The target is tubulin-specific chaperone A from Trichonephila clavata.

Target sequence: MSKEILVVLNRKRGSVKTQLTRIKDFINNPDEKDKIKLELKMDTLKSLRIKLSDIRNEYYEVVTKESDLEPLELEILDLEDDCEDIQSSSMEKFAELSQLL

Starting nanobody, numbered sequentially along the chain: QVQLVESGGGLVQPGGSLRLSCAASGFTFSDYAMAWFRQAPGKEREGVSWLSSSGSKRTYVDSVKDRFTISRHNANNTVYLQMNMLKPEDTAIYYCAAYDLAPPGPGPDELEYWGQGTQVTVSS

Modelled complex:
């Protein structure tokens, strides 16, 4: 496997991280009250979770040495925890917006 | 220019403690996963501990679990390895490493940086 595949995977992981940050910022912004926008962000979150799973599997195919794999796994776990935190926060925000209606 | 400088190694008796430090410069510290590796005489370099870029995820090789603690202090651009209950088999040169895992990344060919190492000797 070439280093080029690993560089692409690292960039894909970084893109997921950026998109998760944007969703987190949306959810934590008390001025954002549009339920349809929230639903679209949650659909994006589902897609990002699938991408993370695919990236993890591709890391296992490309990276054979366990000591090289461990830091990549830690970063994936960080992002998976972010997904869980965002999911929980989105449910709270959805409940809040439903009370206002 | 990326620099990693280890310190804190030395000679210690079995059961003793040491705290290793790795001072980092030349990059945005919070974007990097950090790790400690070690190489004992006549052996391959092995991973000891890893710390995610946020500092929230840690892992350890089984032989050092519950004895070693990795941490980072972003204000000082420093990662630490607290080593307790040291054993003769912990004798090695300890290396600090930084992994460029955050976007936008550096060039495609350099994903990790290494320090020069610090010697730890556990002997009675």
């Amino acid at each position: 496997m070439s280093k080029e595949i690993l560089v692409v995977l690292n960039r894909k992981r970084g893109s997921v991280k950026t998109q998760l940050t944007r969703i987190k910022d949306f959810i934590n912004n008390p001025d954002e009250k549009d339920k349809i926008k929230l639903e679209l962000k949650m659909d994006t979150l589902k897609s990002l979770r699938i991408k993370l799973s695919d990236i993890r599997n591709e890391y296992y195919e490309v990276v054979t040495k366990e000591s090289d794999l461990e830091p990549l796994e830690l970063e994936i776990l960080d992002l998976e925890d972010d997904c869980e935190d965002i999911q929980s926060s989105s449910m709270e925000k959805f409940a809040e917006l439903s009370q206002l209606l | 220019q990326v620099q990693l400088v280890e310190s804190g190694g030395g000679l210690v008796q079995p059961g003793g403690s040491l705290r290793l430090s790795c001072a980092a410069s030349g990059f945005t510290f919070s974007d990097y996963a950090m790790a400690w590796f070690r190489q004992a005489p006549g052996k391959e370099r092995e991973g000891v501990s890893w710390l995610s870029s946020s500092g929230s995820k840690r892992t350890y090789v089984d032989s050092v679990k519950d004895r070693f603690t990795i941490s980072r202090h972003n204000a000082n651009n420093t990662v630490y390895l607290q080593m307790n209950m040291l054993k003769p088999e912990d004798t090695a040169i300890y290396y600090c490493a930084a992994y460029d895992l955050a976007p936008p990344g550096p060039g495609p060919d350099e994903l990790e940086y290494w320090g020069q190492g610090t010697q730890v000797t556990v002997s009675s």

Every structure and binding outcome here is a computed prediction, and none has been tested by experiment.

Problem. The starting nanobody is the first template, the best design so far. Its CDR2 Ser56 hydrogen-bonds to target Asp78, while its CDR3 Leu101 lies against target Pro71, Leu72 and Glu75 and makes a backbone hydrogen bond to Arg13. Is Ser56Pro/Leu101Phe predicted to be enhancing, neutral or detrimental for affinity?

Solution. Detrimental, by prediction. The variant has no reliable pose. Proline removes a hydroxyl and constrains the loop, and phenylalanine adds bulk, so either could be responsible.

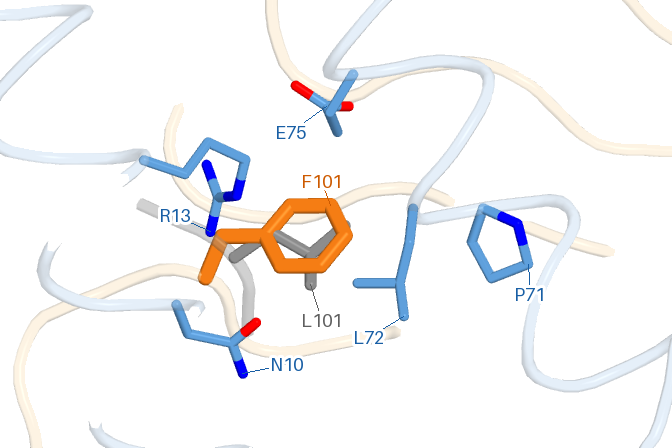
Leu101Phe overlaid on the template's pose near Arg13, Pro71, Leu72 and Glu75, with the old side chain gray, the new one orange and target residues blue. Only one of the repeated predictions is pictured each time, with dashes for its possible hydrogen bonds; the description keeps to bonds found in a majority of the models.

Problem. In CDR2, Ser52 rests on target Leu74 and hydrogen-bonds to Asp78. In CDR3, Tyr99 rests on target Pro71. Suppose Ser52Phe/Tyr99Phe is introduced: is binding predicted to drop?

Solution. Yes, it is predicted to drop sharply, with no dependable pose. Both replacements remove a hydroxyl, and a ring may not fit where the serine sits.

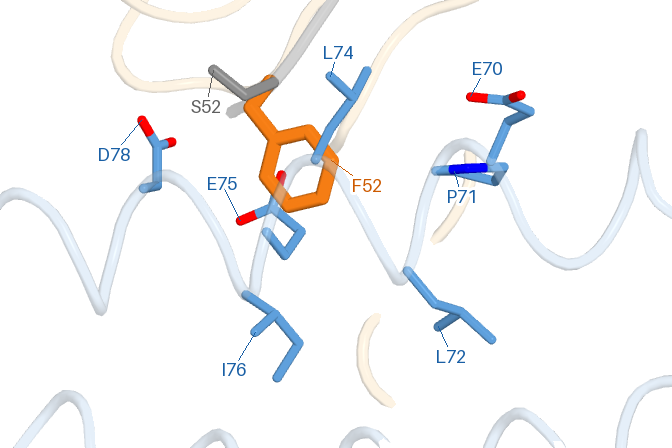
Ser52Phe overlaid on the template's pose, near target Leu74, Glu75 and Asp78.

Problem. Ser52 bonds to target Asp78, and CDR3 Leu111 touches target Leu6. Would Ser52Arg/Leu111Gly outcompete the template?

Solution. No, it is expected to lose by a wide margin, and its placement is uncertain. Arginine suits an acidic surface in charge but may be too long here, while glycine gives up a hydrophobic side chain.

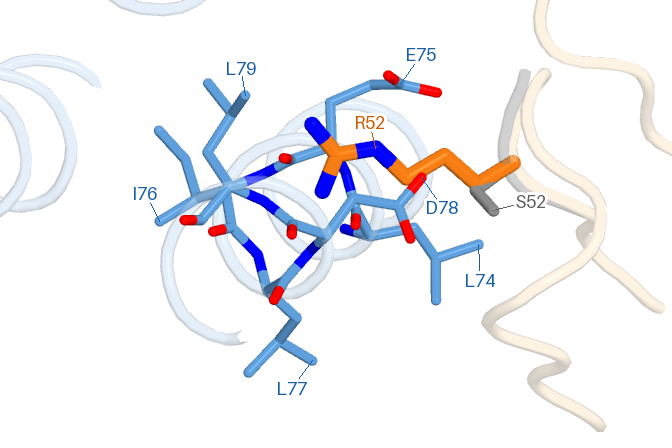
Ser52Arg overlaid on the template's pose, near target Leu74, Glu75 and Asp78.

Problem. Ser52Ile/Tyr99Asn changes the serine beside target Leu74 and Asp78 and the ring on target Pro71. How should its effect on affinity be classified?

Solution. As detrimental in the prediction, with no trustworthy pose. Isoleucine cannot make the serine's side-chain hydrogen bond, and asparagine offers proline little nonpolar surface. Either loss could matter.

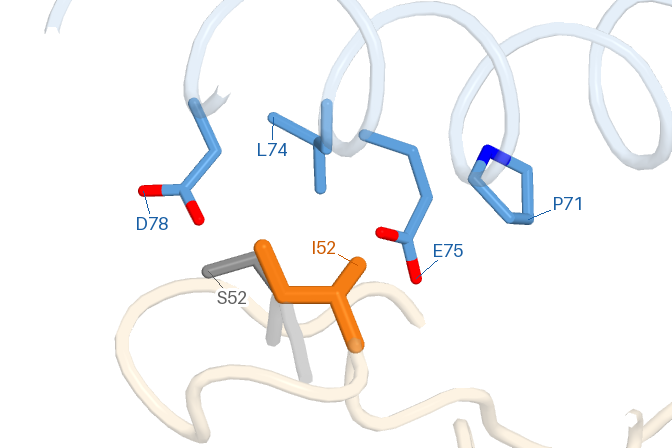
Ser52Ile with target Pro71, Leu74, Glu75 and Asp78.

Problem. CDR1 Ala33 only grazes target Pro71 and Glu75, and CDR2 Thr59 grazes target Glu70 and Leu74. With Ala33Arg/Thr59Ser, is binding predicted to fall?

Solution. Yes, predicted binding falls, and no clear pose emerges. A light contact need not mean ample room, and arginine may crowd the target helix, though the threonine's lost methyl could also count.

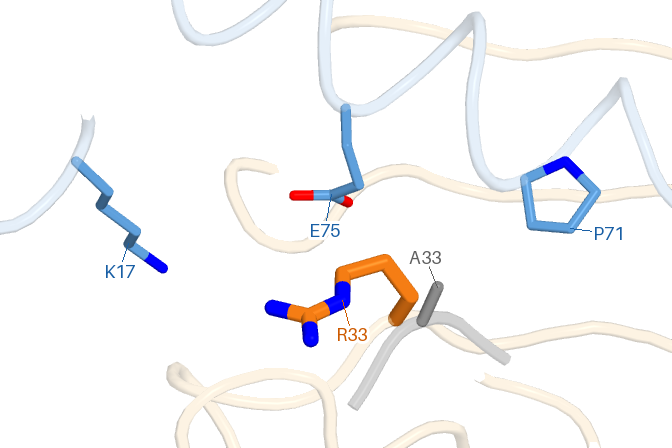
Ala33Arg with target Lys17, Pro71 and Glu75.

Problem. Would Ser52Arg/Tyr99Phe, which alters the nanobody's contacts with target Leu74, Asp78 and Pro71, beat the template for the target?

Solution. No, it is predicted to lose, and the model cannot place it reliably. Arg52 has now fared poorly with different partners, suggesting that favorable charge does not make up for size.

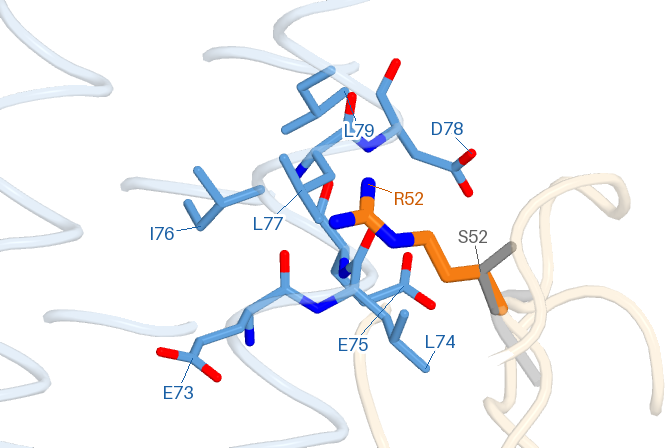
Ser52Arg overlaid on the template's pose, beside target Leu74, Glu75, Leu77 and Asp78.

Problem. Tyr99 sits on target Pro71, and CDR3 Asp109 brushes target Lys3. Is Tyr99Phe/Asp109Gly enhancing, neutral or detrimental?

Solution. The computed effect is detrimental, again without a settled pose. Ser52 is intact this time, so the tyrosine hydroxyl may matter in itself. Alternatively, glycine may loosen the loop or cost a weak attraction to the lysine.

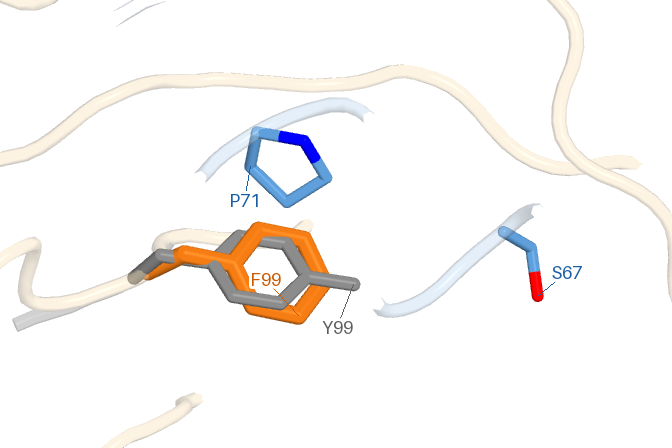
Tyr99Phe overlaid on the template's pose, near target Ser67 and Pro71.

Problem. CDR2 Arg58 scarcely reaches target Leu74, and CDR3 Glu112 lies close to target Asp68. If Arg58Ser/Glu112Tyr is introduced, is binding predicted to weaken?

Solution. No, it is predicted to strengthen greatly, and this variant becomes the template. Tyr112 packs against target Ser67 and Asp68 and hydrogen-bonds to the Ser67 backbone, while Ser58 stays marginal. Nanobody Tyr99 takes over contact with target Leu72 from Leu101, and nanobody Lys57 stops packing against target Asp81. Exchanging repulsion between acids for a polar ring is the likely benefit, although neither replacement is tested alone.

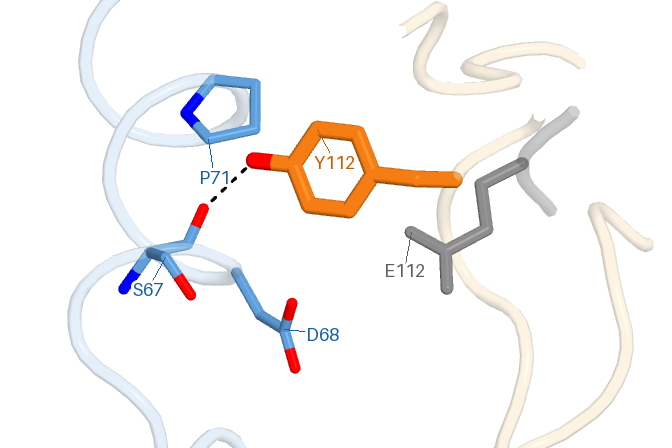
Glu112Tyr with target Ser67, Asp68 and Pro71.

Problem. Leu101 now lies against target Arg13 and Glu75, with a backbone hydrogen bond to Arg13, and CDR3 Gly107 grazes target Lys3. Would Leu101Glu/Gly107Tyr outcompete the template?

Solution. No, it would plausibly lose, according to the prediction. Glu101 forms a salt bridge with target Arg13 and a backbone hydrogen bond to Asn10, but Tyr107 finds no stable contact. The ion pair may not repay the lost leucine packing, or the loop may need glycine's flexibility.

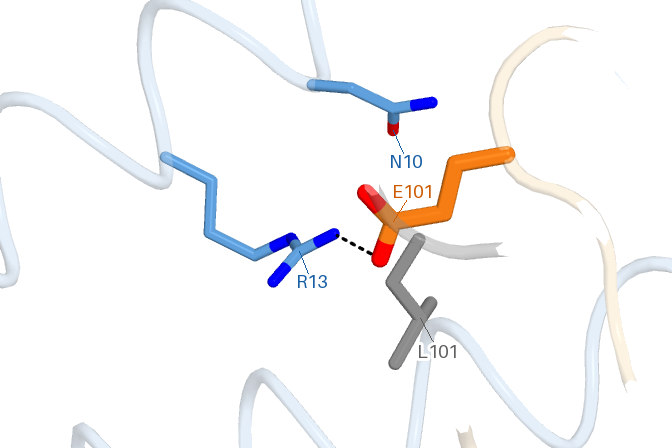
Leu101Glu with target Asn10 and Arg13, the template overlaid on the variant's pose.

Problem. Ala33 lightly touches target Pro71 and Glu75, as CDR2 Leu51 does target Leu74. Classify the effect of Ala33Val/Leu51Thr on affinity.

Solution. Neutral, as modelled, so the template stays. Val33 settles against target Pro71 and Glu75, Thr51 remains peripheral, and nanobody Pro103 picks up target Val7. Position 33 seems to accept a modest increase in size, but the added contacts bring no evident gain.

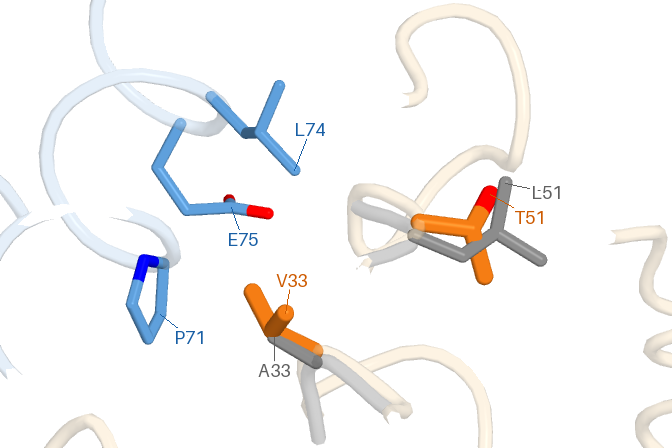
Ala33Val/Leu51Thr with target Pro71, Leu74 and Glu75.

Problem. In CDR3, Pro106 has no lasting contact with the target, and Pro108 just reaches target Lys3. Is binding predicted to drop with Pro106Asp/Pro108Leu?

Solution. No, it is predicted to stay level, and the template is kept. Asp106 brushes target Ser15, and Leu108 makes no consistent contact. The nanobody takes a different pose, however, so this tie says little about what the original arrangement tolerates.

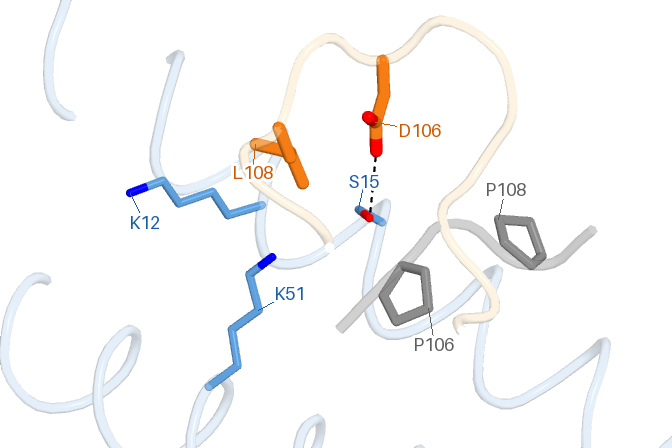
Pro106Asp/Pro108Leu with target Lys12, Ser15 and Lys51, the template overlaid on the variant's pose.

Problem. CDR2 Ser53 hydrogen-bonds to target Glu75 through both backbone and side chain, and CDR3 Pro104 rests on target Val7. Would Ser53Tyr/Pro104Ile win against the template?

Solution. No, it is expected to lose heavily. Tyr53 keeps the backbone bond and spreads over target Lys17, Glu75 and Asp78, but the side-chain bond is gone, and Ile104 lets go of target Val7. Broader packing apparently cannot replace the hydroxyl's bond, the proline's contribution, or both.

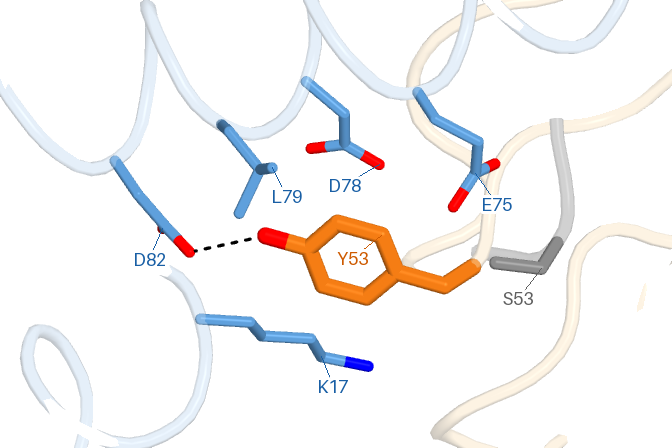
Ser53Tyr with target Lys17, Glu75 and Asp78.

Problem. Ser52 touches target Leu74 and bonds to Asp78, while Pro108 skims target Lys3. Would Ser52Leu/Pro108Ala be enhancing, neutral or detrimental?

Solution. Strongly detrimental, by prediction. Leu52 packs against target Leu74, Glu75 and Asp78, and the Ala108 backbone bonds to target Lys3. Yet the hydrogen bond from position 52 disappears, along with those from nanobody Ser53 to target Glu75 and nanobody Ser54 to target Asp78. Bulk at 52 probably displaces the whole run of serines, which could also explain the earlier losses involving this position.

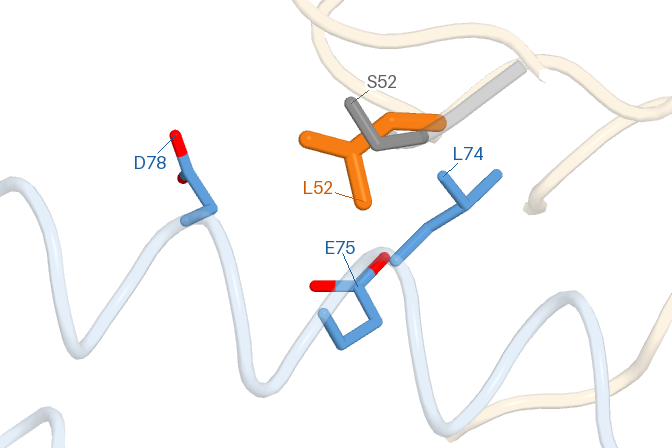
Ser52Leu with target Leu74, Glu75 and Asp78.

Problem. Ser58 grazes target Leu74. Tyr112 lies against target Ser67 and Asp68 and bonds to the Ser67 backbone. Assume Ser58His/Tyr112Arg is introduced: does predicted binding decline?

Solution. Yes, predicted binding declines. His58 stays marginal, while Arg112 forms a salt bridge with target Asp68 but also approaches target Lys65. Nanobody Tyr99 gains a bond to the target's Ser67 backbone and leaves Leu72. With both charges nearby, a neutral ring may suit position 112 better than either an acid or a base.

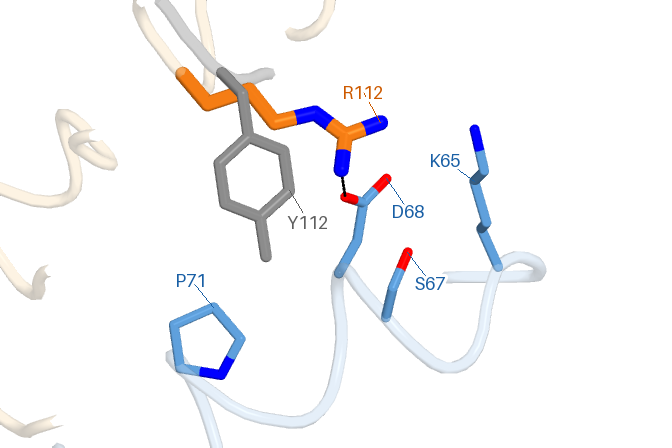
Tyr112Arg with target Lys65, Ser67, Asp68 and Pro71.

Problem. Ser56 hydrogen-bonds to target Asp78. Its neighbor Lys57 lies along target Leu74, Leu77 and Asp78 and forms a salt bridge with Asp81. Would Ser56Arg/Lys57His outcompete the template?

Solution. Yes, it is predicted to, and it becomes the template. Arg56 packs against target Asp78, bonds to its backbone and forms salt bridges with Asp78 and Asp82. His57 preserves the lysine's packing and hydrogen-bonds to target Asp81.

Elsewhere, nanobody Ala33 gains packing on target Glu75, Ser54 adds a backbone bond to target Asp78, and Thr59 shifts from target Leu74 to Glu70. Nanobody Leu101 loses its bond to target Arg13, and Tyr112 its packing on target Ser67. The pair probably helps by engaging more of the acidic patch.

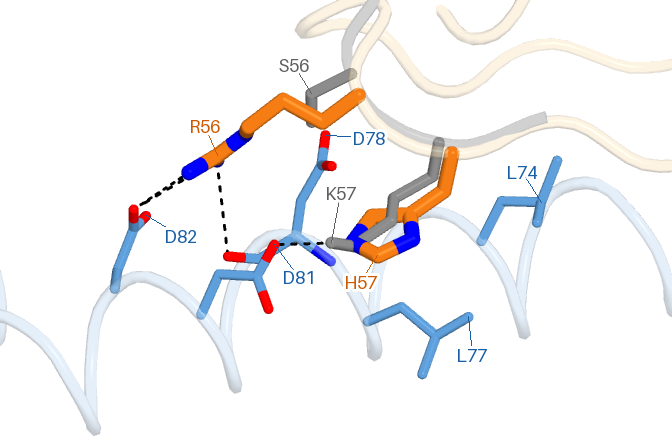
Ser56Arg/Lys57His with target Leu74, Leu77, Asp78, Asp81 and Asp82.

Problem. Ser52 still meets target Leu74 and Asp78, and Tyr99 covers target Pro71 and Leu72. Is Ser52Leu/Tyr99Trp enhancing, neutral or detrimental on this template?

Solution. Severely detrimental in the model, with no credible pose. Leucine may again disrupt the CDR2 hydrogen bonds, and tryptophan may be too large. Since position 99 never changes alone, its share remains unclear.

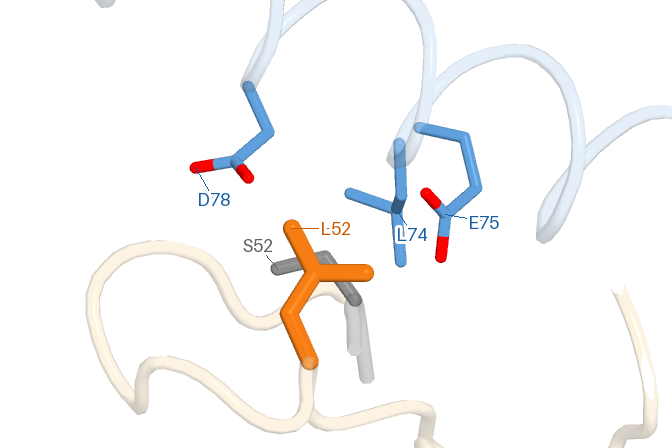
Ser52Leu beside target Leu74, Glu75 and Asp78.

Problem. Arg56 pairs with target Asp78 and Asp82, and Pro108 brushes target Lys3. Given Arg56Leu/Pro108Leu, is binding predicted to drop?

Solution. Yes, a drop is predicted. Leu56 merely grazes target Asp81, and Leu108 is as marginal as the proline. Nanobody Leu101 regains its backbone bond to target Arg13, while Gly107 loses one to target Lys3. The missing salt bridges are the likeliest cause, since leucine offers carboxylates no partner.

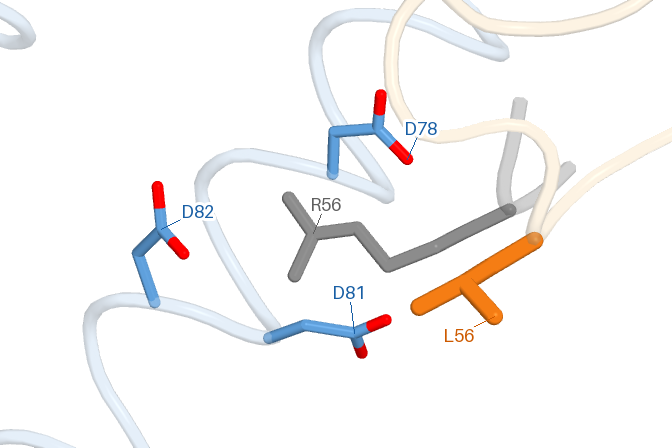
Arg56Leu with target Asp78, Asp81 and Asp82.

Problem. Pro106 now lightly touches target Lys3, and Tyr112 bonds to the backbone of target Ser67. Would Pro106Asp/Tyr112Arg outcompete the template?

Solution. No, it is predicted to lose. Neither new side chain holds a steady target contact. Nanobody Tyr99 bonds to the target's Ser67 backbone, and Leu101 engages target Arg13 and Pro71. However, nanobody Ala33, Tyr99 and Gly107 release target Pro71, Leu72 and Lys3, respectively. Both variants carrying Arg112 fall behind, which suggests that the tyrosine is worth keeping.

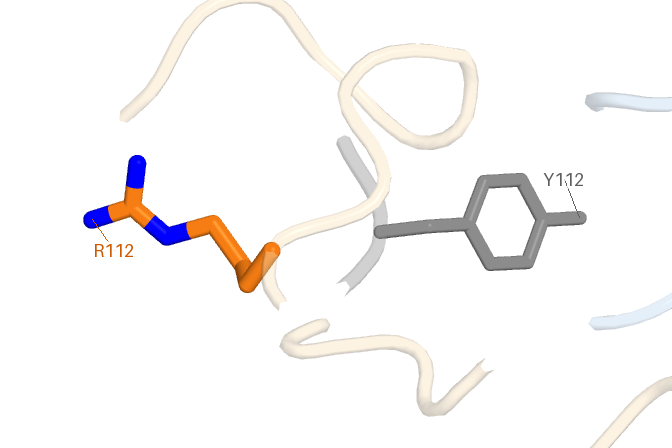
Tyr112Arg, with the template overlaid on the variant's pose and no target residue close enough to draw.

The best design overall carries Ser56Arg/Lys57His/Arg58Ser/Glu112Tyr. It is predicted to bind far better than the starting nanobody, with a confidently modelled interface.

Final sequence: QVQLVESGGGLVQPGGSLRLSCAASGFTFSDYAMAWFRQAPGKEREGVSWLSSSGRHSTYVDSVKDRFTISRHNANNTVYLQMNMLKPEDTAIYYCAAYDLAPPGPGPDELYYWGQGTQVTVSS

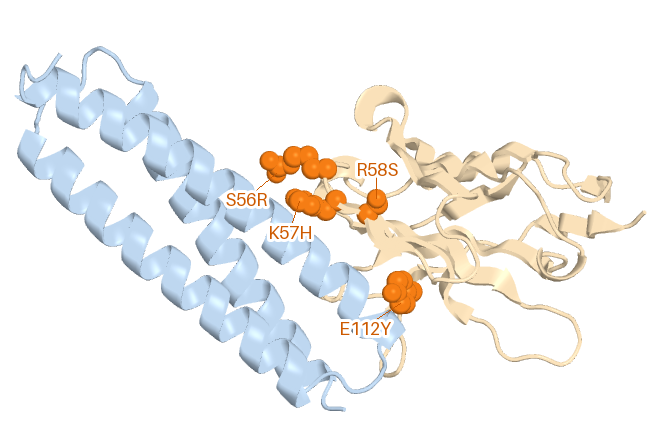
The final complex, with the target pale blue, the nanobody pale orange and side chains that differ from the start shown as orange spheres.

What does this target want from a binder? The predictions favor a close fit along its acidic helical face from Ser67 to Asp82. In the nanobody's CDR2, they favor small hydroxyl side chains at 52, 53 and 54 for target Glu75 and Asp78. Beyond these, they favor a long positive side chain at 56 for target Asp78 and Asp82, paired with a residue at 57 that can pack on target Leu74 and Leu77 while hydrogen-bonding to Asp81.

Nanobody Phe37, Trp50 and Thr59 cover target Ser67 and Glu70. Around target Pro71, the predictions favor a small residue at 33 and tyrosine at 99, and near target Ser67 and Asp68 a neutral, hydrogen-bonding ring at 112. Nanobody Leu101, Pro103 and Leu111 supply nonpolar contact with the target's N-terminal region, including Leu6 and Val7, while the backbone at 107 and 110 bonds to target Lys3.

The predictions disfavor bulk at 52 or 53, arginine at 33, proline or leucine at 56, and glutamate or arginine at 112. These lessons come from paired replacements and are therefore inferences, but they repeatedly suggest that an added contact or salt bridge is no gain if it costs the fit already in place.